Nanobody replacements against a Double Cache domain

A tyrosine on a helix, followed directly by an aspartate, is the landmark of this site on the Double Cache domain-containing protein from a Desulfobacteraceae bacterium. Nonpolar side chains continue along the helix, with polar loops and charged strand residues nearby. Every structure and binding outcome here comes from prediction, and nothing is measured.

Target sequence: MFVYNCNKEVMAAHINSKLVGMKLSEFIDKTGRYLSYDLCVEALKPKGGWAEYWWSKAGGTTPERKISYILKVQGQPYEVSAGIYNPSMTLKQLNDMLK

Starting nanobody: QVQLQESGGGLVQAGGSLRLSCAASGGNYRLYLAGWFRQAPGKEREFVAASFRSVGRTYYADSVRGRFTISRDNAKNTVYLEMNSLKPEDTAVYYCAASLSNPDDDDDPGGYEFWGQGTQVTVSS

In silico complex, binder last:
């Protein structure tokens, strides 16, 4: 679980404290995707949304497919996200469940 | 109080162009993350485009990529949606949404979310 401030384009909270304060432009996956900006776009949606990207697990060297849900915190300048490594669920399946 | 005001909607023939504007007013607030959404009758509101202030990155829905351009004028505190090659399926009410912050208030964390009232775009075949 991690927290962005999408308005200021920074990582606001993360279990890895070294990431806190980093600019969202610094989070690029193996395919060149700016994963944090994808998530911030999903956070504009009233019910939030899901994004996918490639990231390495702790202790791993090979990036794996991660899917993360993000939602705006009402009345606060933050977005909260959590994700799981999952090779098979499509974004369409996940976002259709938000209806 | 801070408000977002859309303008520029109207009736246009298929293949035509329109430019929407969304201006923030009512205080010393600046647009940071701004986006356009649209809602056709009987359908859910859908994402159209977004613009990030800091890095100048823009994002588009697949259905409008290559035809629509989001831009901004920071001096006027305004974000635009330039719509070209319009199709009847682009007919919808277009809404502006934005995160606003006061750059002159060091205690302001920013990120307040606001929505406009919407502007109608109708594309005739």
């Amino acid at each position: 679980m991690f927290v962005y401030n999408c308005n200021k384009e920074v990582m606001a909270a993360h279990i890895n404290s070294k990431l806190v304060g980093m600019k969202l432009s610094e989070f690029i996956d193996k395919t060149g995707r700016y994963l944090s900006y994808d998530l911030c776009v999903e956070a504009l949606k009233p019910k939030g949304g899901w994004a996918e990207y490639w990231w390495s697990k702790a202790g791993g060297t090979t990036p794996e497919r991660k899917i993360s849900y993000i939602l705006k915190v009402q009345g606060q300048p933050y977005e909260v996200s959590a994700g799981i490594y999952n090779p098979s669920m499509t974004l369409k399946q996940l976002n259709d469940m938000l209806k | 109080q801070v408000q977002l005001q859309e303008s520029g909607g109207g009736l246009v023939q298929a293949g035509g162009s329109l430019r929407l504007s969304c201006a923030a007013s009512g205080g010393n607030y600046r647009l940071y993350l701004a986006g356009w959404f649209r809602q056709a009758p009987g359908k859910e509101r859908e994402f159209v485009a977004a613009s990030f202030r800091s890095v100048g990155r823009t994002y588009y829905a697949d259905s409008v990529r290559g035809r629509f351009t989001i831009s901004r004028d920071n001096a006027k505190n305004t974000v635009y949606l330039e719509m070209n090659s319009l199709k009847p399926e682009d007919t919808a009410v277009y809404y502006c949404a934005a995160s606003l912050s006061n750059p002159d208030d060091d205690d302001d964390p920013g990120g307040y979310e606001f929505w406009g009232q919407g502007t109608q775009v109708t594309v005739s075949s």

Numbering runs sequentially along each chain rather than by an antibody scheme, and every replacement is in the binder. The starting nanobody, the first lead, cannot be placed reliably on the target.

Trial 1 makes L33I in CDR1 with G110L and Y112S in CDR3, and outperforms the start in silico. A credible complex appears, with I33 against target C6 and L44. Binder L110 finds no lasting partner and S112 only grazes the target, so the contacts leave the gain largely unexplained. This becomes the current lead.

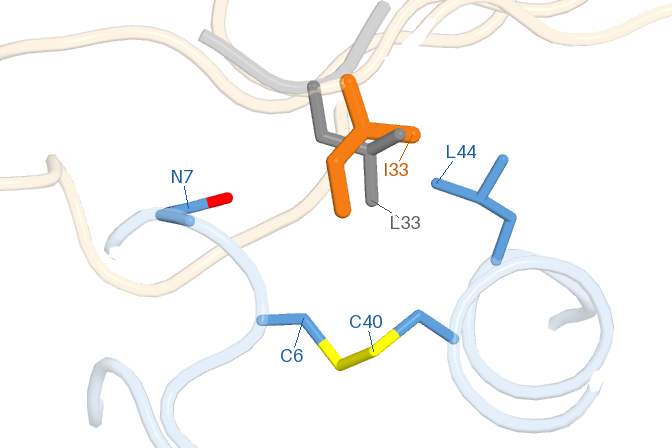
L33I near target C6, N7, C40 and L44, with the old side chain gray, the new one orange and target residues blue. The close-ups each come from a single predicted structure, whose polar contacts are dashed; only those that persist from model to model count as bonds in the text.

Trial 2 tries G111L and S112A in CDR3, and predicted affinity is lower. No dependable pose remains. In the lead, G111 forms backbone hydrogen bonds with target G75 and Q76, a close approach that a leucine side chain may obstruct.

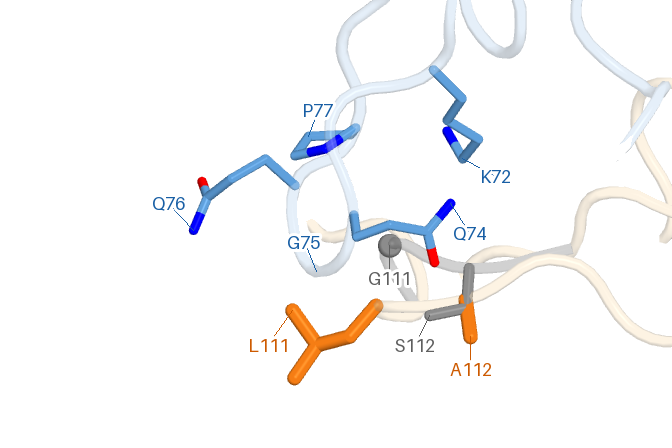
G111L and S112A overlaid on the lead's pose, near target G75, Q76 and P77.

Trial 3 puts G111A and S112R at the same positions, giving a poorer predicted binder. A111 merely brushes target N7 and P77, R112 has no consistent partner, and framework E44 loses its salt bridge to target K99. Even a methyl group may disturb the glycine's backbone pairing, though it is not tested alone.

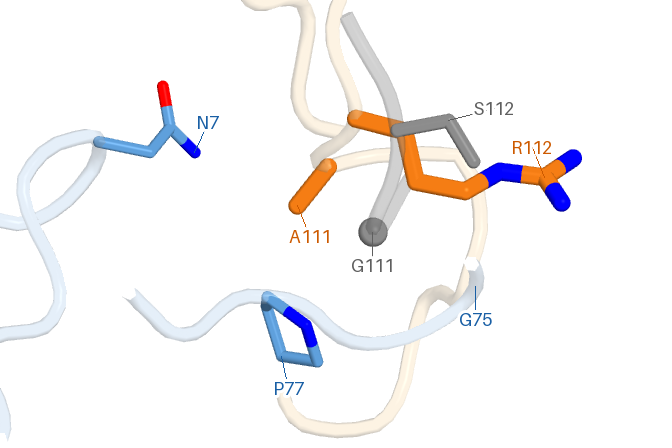
G111A and S112R with the old binder overlaid on the new pose, near target N7, G75 and P77.

Trial 4 combines F52W in CDR2 with S99I and S101K in CDR3, and underperforms badly in silico. The pose becomes uncertain. In the lead, F52 rests on target E9, Y37, C40 and V41, S99 hydrogen-bonds to target N7, and S101 has no regular contact. No single replacement can be blamed.

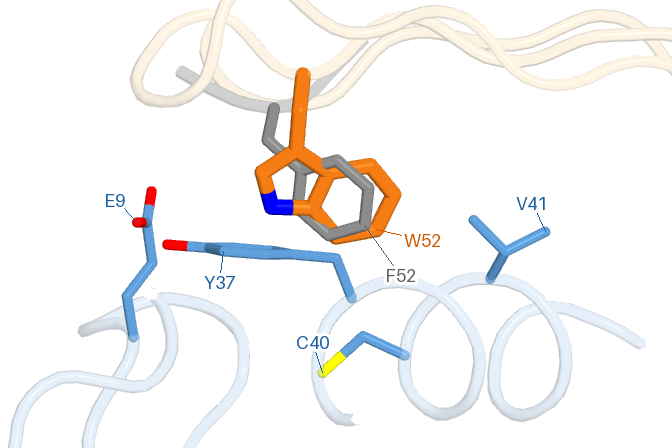
F52W near target E9, Y37, C40 and V41.

Trial 5 makes F52L and R57T in CDR2, and predicted affinity is much lower. The binder has no reliable placement. Both replacements shrink side chains that lie on target Y37, and R57 also covers target Y34, so lost coverage of these rings is a plausible cause.

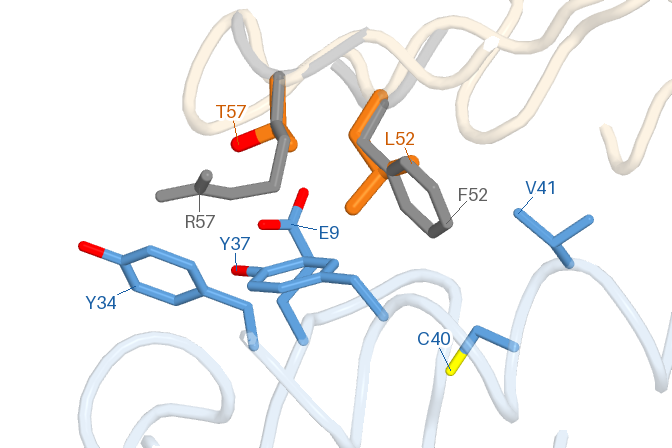
F52L and R57T overlaid on the lead's pose, near target Y34, Y37 and V41.

Trial 6 pairs I33V in CDR1 with S54D in CDR2, leaving predicted affinity about unchanged. Valine keeps target L44 but loses C6. Aspartate retains the backbone hydrogen bond to target E9, while trading serine's side-chain bond for a like charge nearby. These apparent costs do not show in the outcome, and the current lead stays.

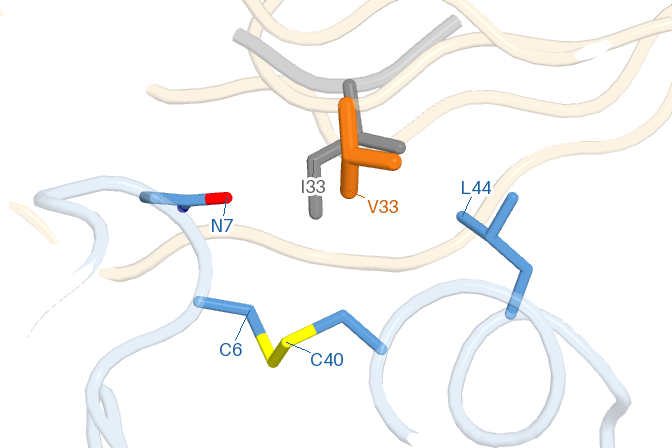
I33V near target C6, N7, C40 and L44.

Trial 7 introduces I33R, F52L and P109Y, one per CDR, and is a far poorer predicted binder. It cannot be placed with confidence. Arginine brings charge where isoleucine meets target C6 and L44, leucine removes the ring at 52, and tyrosine replaces a proline lying on target N7 and P77. Any could contribute.

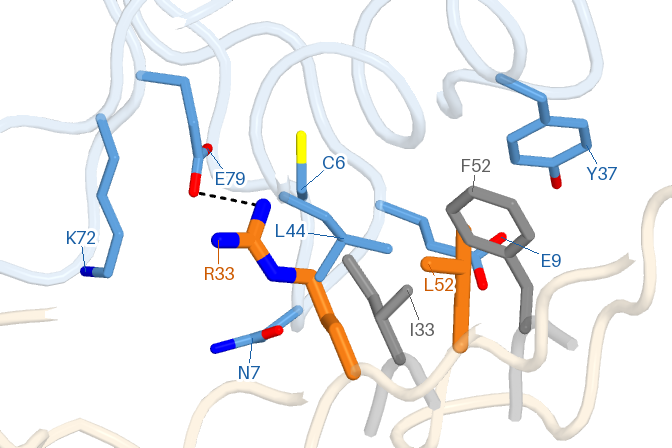
I33R and F52L near target C6, E9, Y37 and L44.

Trial 8 tests R57K in CDR2 and S99R in CDR3, and strongly underperforms in silico. No trustworthy complex forms. Lysine lacks the flat guanidinium group that can lie against target Y34 and Y37. Arginine at 99, replacing serine's bond to target N7, may be crowded or repelled by target K72.

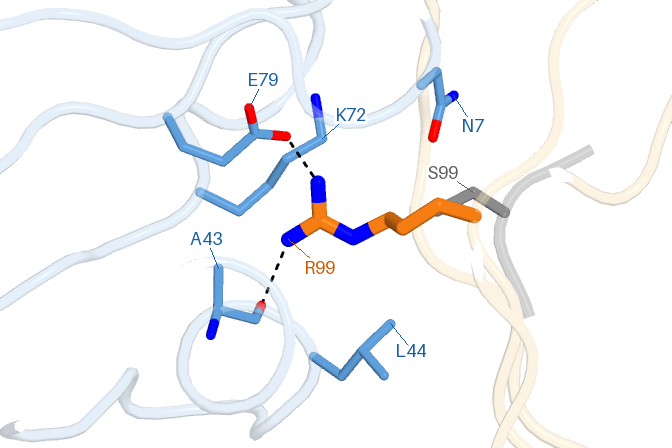
S99R near target N7, L44, K72 and E79.

Trial 9 makes Y32W, F52H and P109S across the three CDRs, and predicted affinity falls sharply. The pose is again unresolved. Binder Y32 and P109 both lie against target N7, so its surroundings change twice, while polar histidine may suit target C40 and V41 less well than phenylalanine.

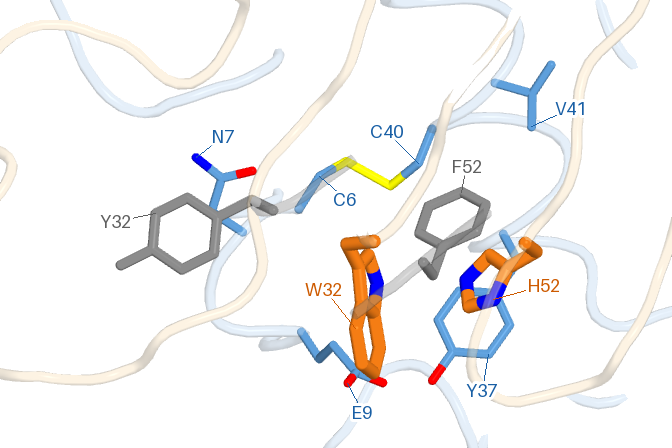
F52H and Y32W near target N7, E9, Y37, C40 and V41.

Trial 10 brings S112Y and E113L to CDR3, and is a better predicted binder. The restored tyrosine settles on target G75. Position 113 exchanges contact with target K72 for packing on L44 and a backbone hydrogen bond to Q74, while binder D108 gains target N5 and P77. More nonpolar contact may explain the gain, and both replacements enter the current lead.

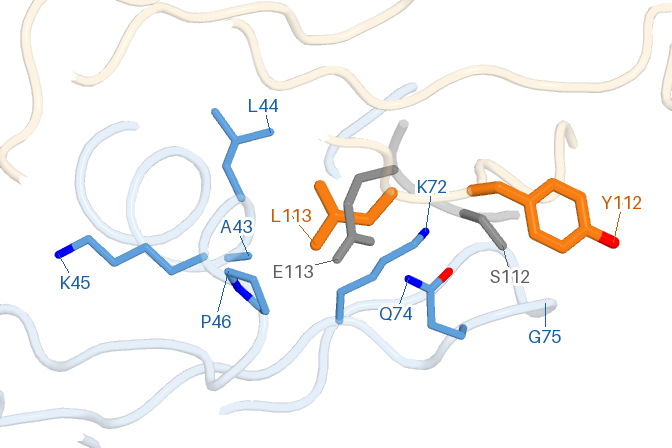
E113L and S112Y near target L44, K72, Q74 and G75.

Trial 11 makes I33L in CDR1 and S99I in CDR3, and predicted affinity is higher. Position 33 shifts from target C6 to C40 while keeping L44. I99 gives up serine's hydrogen bond but packs against target N7 and K72, and binder A97 now reaches target L44. The pair seems to fill the space beside the helix better and is carried forward.

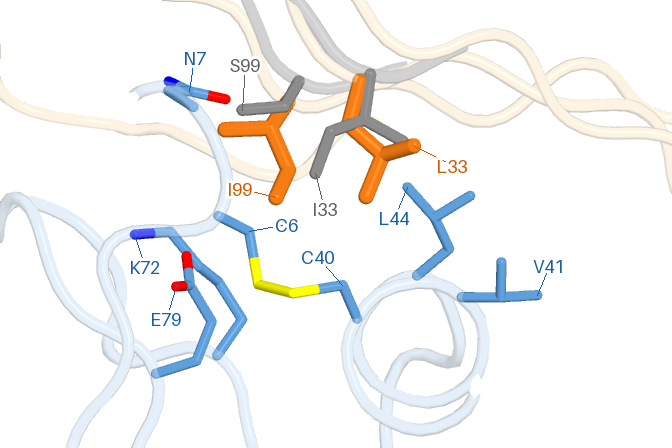
I33L and S99I near target N7, C40, L44 and K72.

Trial 12 tries L33F in CDR1 and S54L in CDR2, and underperforms the current lead in silico. Phenylalanine adds target V41, but binder F52 loses that residue and A97 loses target L44, suggesting that the ring displaces its neighbors. L54 touches target K8 and forfeits serine's hydrogen bonds to E9.

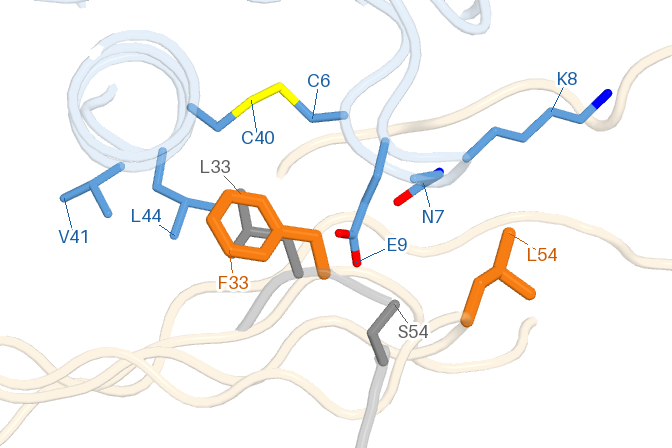
L33F and S54L near target K8, E9, C40, V41 and L44.

Trial 13 places F52R and S54R in CDR2, yielding a much poorer predicted binder. No convincing pose survives, although target E9 offers an opposite charge. Two long, charged side chains probably cannot replace a ring on the helix and a serine's close hydrogen bonds.

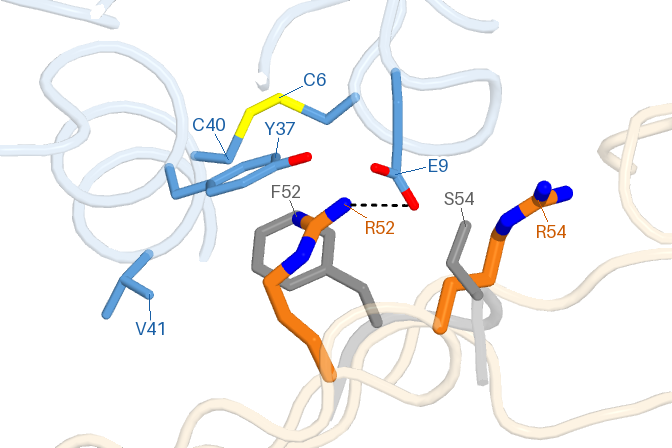
F52R and S54R near target E9, Y37, C40 and V41.

Trial 14 combines Y32I, F52W and L110G, one per CDR, and outperforms the current lead in silico. I32 keeps target N7. The larger W52 retains target E9, Y37 and C40 and reaches L24, while binder L33 picks up target V41. G110 surrenders leucine's packing on target G75 to P77. In the framework, F37 gains target P46, and E44 switches its salt bridge from target K99 to K47. All three replacements are kept. Since W52 and I99 are both present, trial 4's result may reflect S101K or the different surrounding residues.

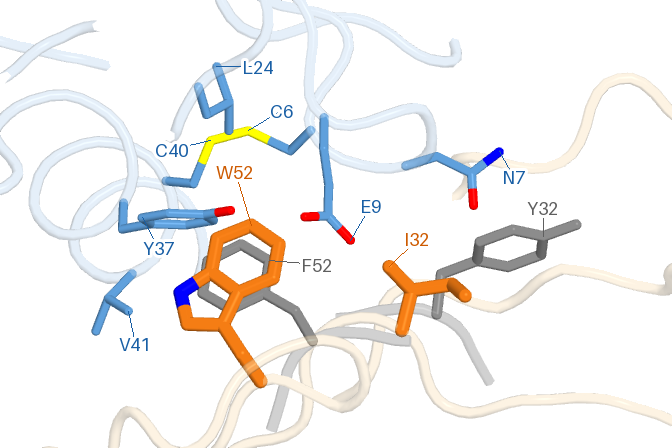
F52W and Y32I near target N7, E9, L24, Y37 and C40.

Trial 15 makes V55T and Y59N in CDR2 with L113P in CDR3, and predicted affinity is far lower. T55 still touches target Y37. N59 preserves the hydrogen bond to target D38 but loses tyrosine's packing on D38 and V41. P113 meets target L44 instead of K72, and framework contacts with target K45, P46 and K47 are lost. One retained hydrogen bond apparently cannot offset this thinning.

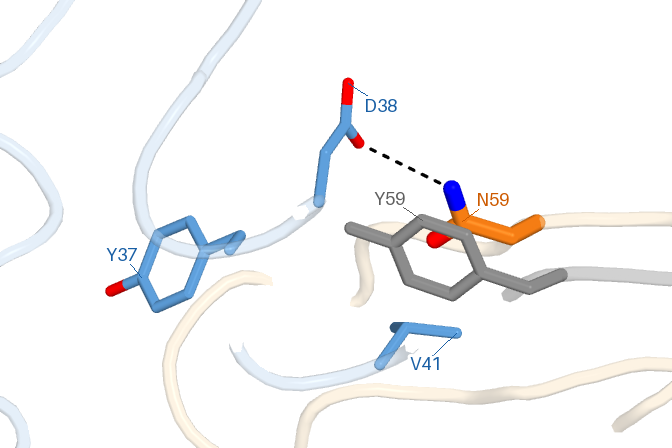
Y59N near target Y37, D38 and V41.

Trial 16 tests Y59F in CDR2 and Y112H in CDR3, and is a poorer predicted binder. F59 keeps its packing and adds target Y37, but has no hydroxyl to bond with D38. H112 covers target G75 and Q76 but not P77, and binder W52 loses target L24. Together with trial 15, this suggests that Y59 uses both ring and hydroxyl.

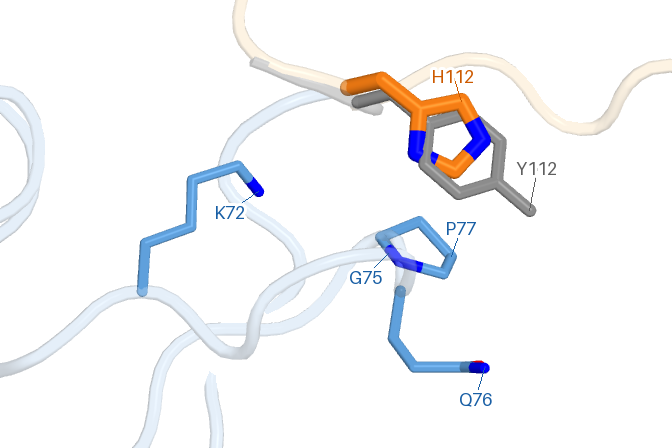
Y112H near target K72, G75, Q76 and P77.

Trial 17 makes I32F, W52F and L113E, one per CDR, and underperforms by a wide margin in silico. The placement becomes unreliable, putting in doubt the old contacts with target N7, the helix and K72. Earlier leads hold a pose with F52 and E113, so the cause may be F32 or the combination.

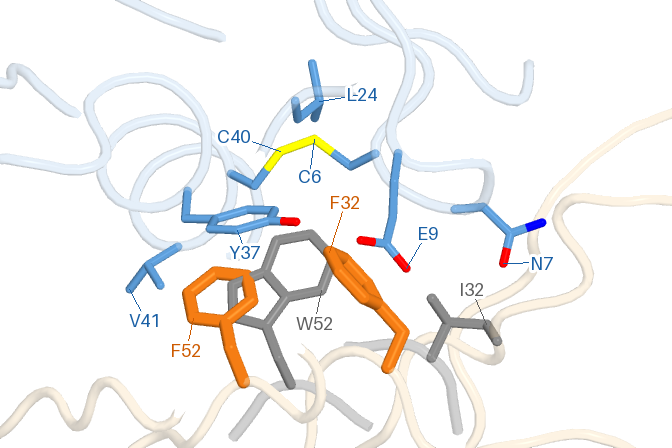
W52F and I32F near target N7, E9, L24, Y37 and C40.

Trial 18 introduces L33A, S54R and Y112F, again one per CDR, and predicted affinity drops steeply. No firm pose emerges. Alanine is probably too short to cover target C40, V41 and L44, and arginine may be too bulky for serine's place by target E9. Phenylalanine removes only the hydroxyl from the ring on target G75 to P77.

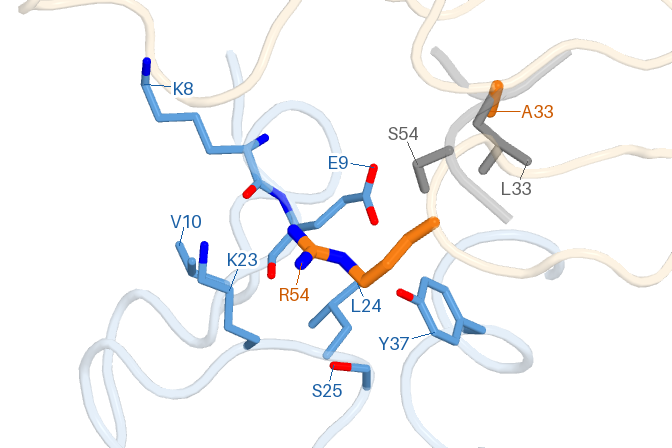
S54R and L33A overlaid on the lead's pose, near target K8, E9, L24 and Y37.

Trial 19 pairs L33N in CDR1 with I99L in CDR3, and is a poorer predicted binder. N33 hydrogen-bonds to the backbone of target C40 and keeps L44 but loses V41. L99 keeps target N7 and trades L44 and K72 for C6. Binder W52 and Y59 gain hydrogen bonds to the target backbone, but contacts with target L24, P46 and K47 disappear. The new bonds seem not to repay these losses.

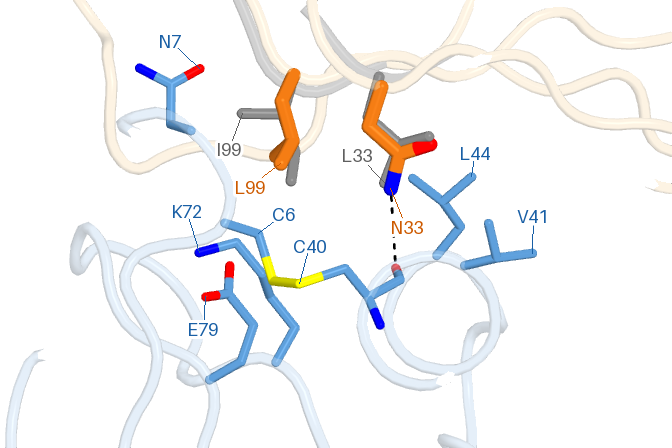
I99L and L33N near target C6, N7, C40, L44 and K72.

The best design is that of trial 14, a far better predicted binder than the start, with a confidently modelled interface. Its net replacements are Y32I, F52W, S99I and E113L, since all three from trial 1 have reverted.

Final nanobody: QVQLQESGGGLVQAGGSLRLSCAASGGNYRLILAGWFRQAPGKEREFVAASWRSVGRTYYADSVRGRFTISRDNAKNTVYLEMNSLKPEDTAVYYCAAILSNPDDDDDPGGYLFWGQGTQVTVSS

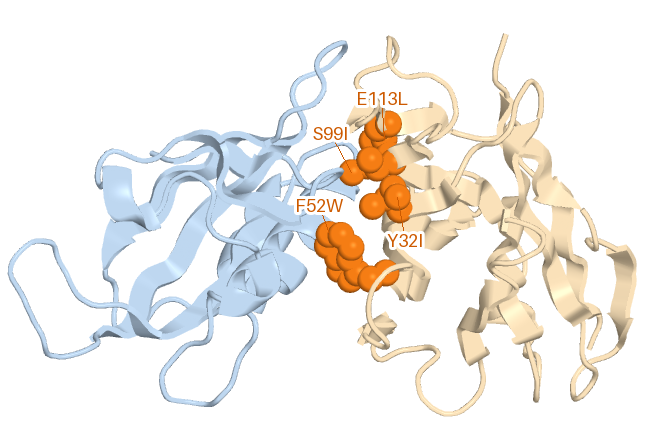
The final complex, with the target pale blue, the binder pale orange and side chains that differ from the start as orange spheres.

The predictions favor a binder that covers the target helix from Y37 to L44 with well-fitted nonpolar side chains, though grouped replacements make each preference an inference. That means a large hydrophobic ring at binder 52, reaching target L24, and medium aliphatic residues at 33 and 99 around target L44. Binder I32 and L113 extend the packing to target N7 and K72.

Around this core, the predictions favor binder R57 and Y59, which combine packing with a salt bridge and a hydrogen bond to target D38, and a small polar residue at 54 beside target E9. Binder G111 and Y112 suit the target's K72 to P77 stretch, while framework F37, E44, F47 and W115 meet target V41 and L44 to K47. The replacements to avoid, on these predictions, are arginine at 33, 52, 54 or 99, any side chain at 111, a smaller residue than phenylalanine at 52, and polar residues that buy a hydrogen bond at the cost of packing on the helix.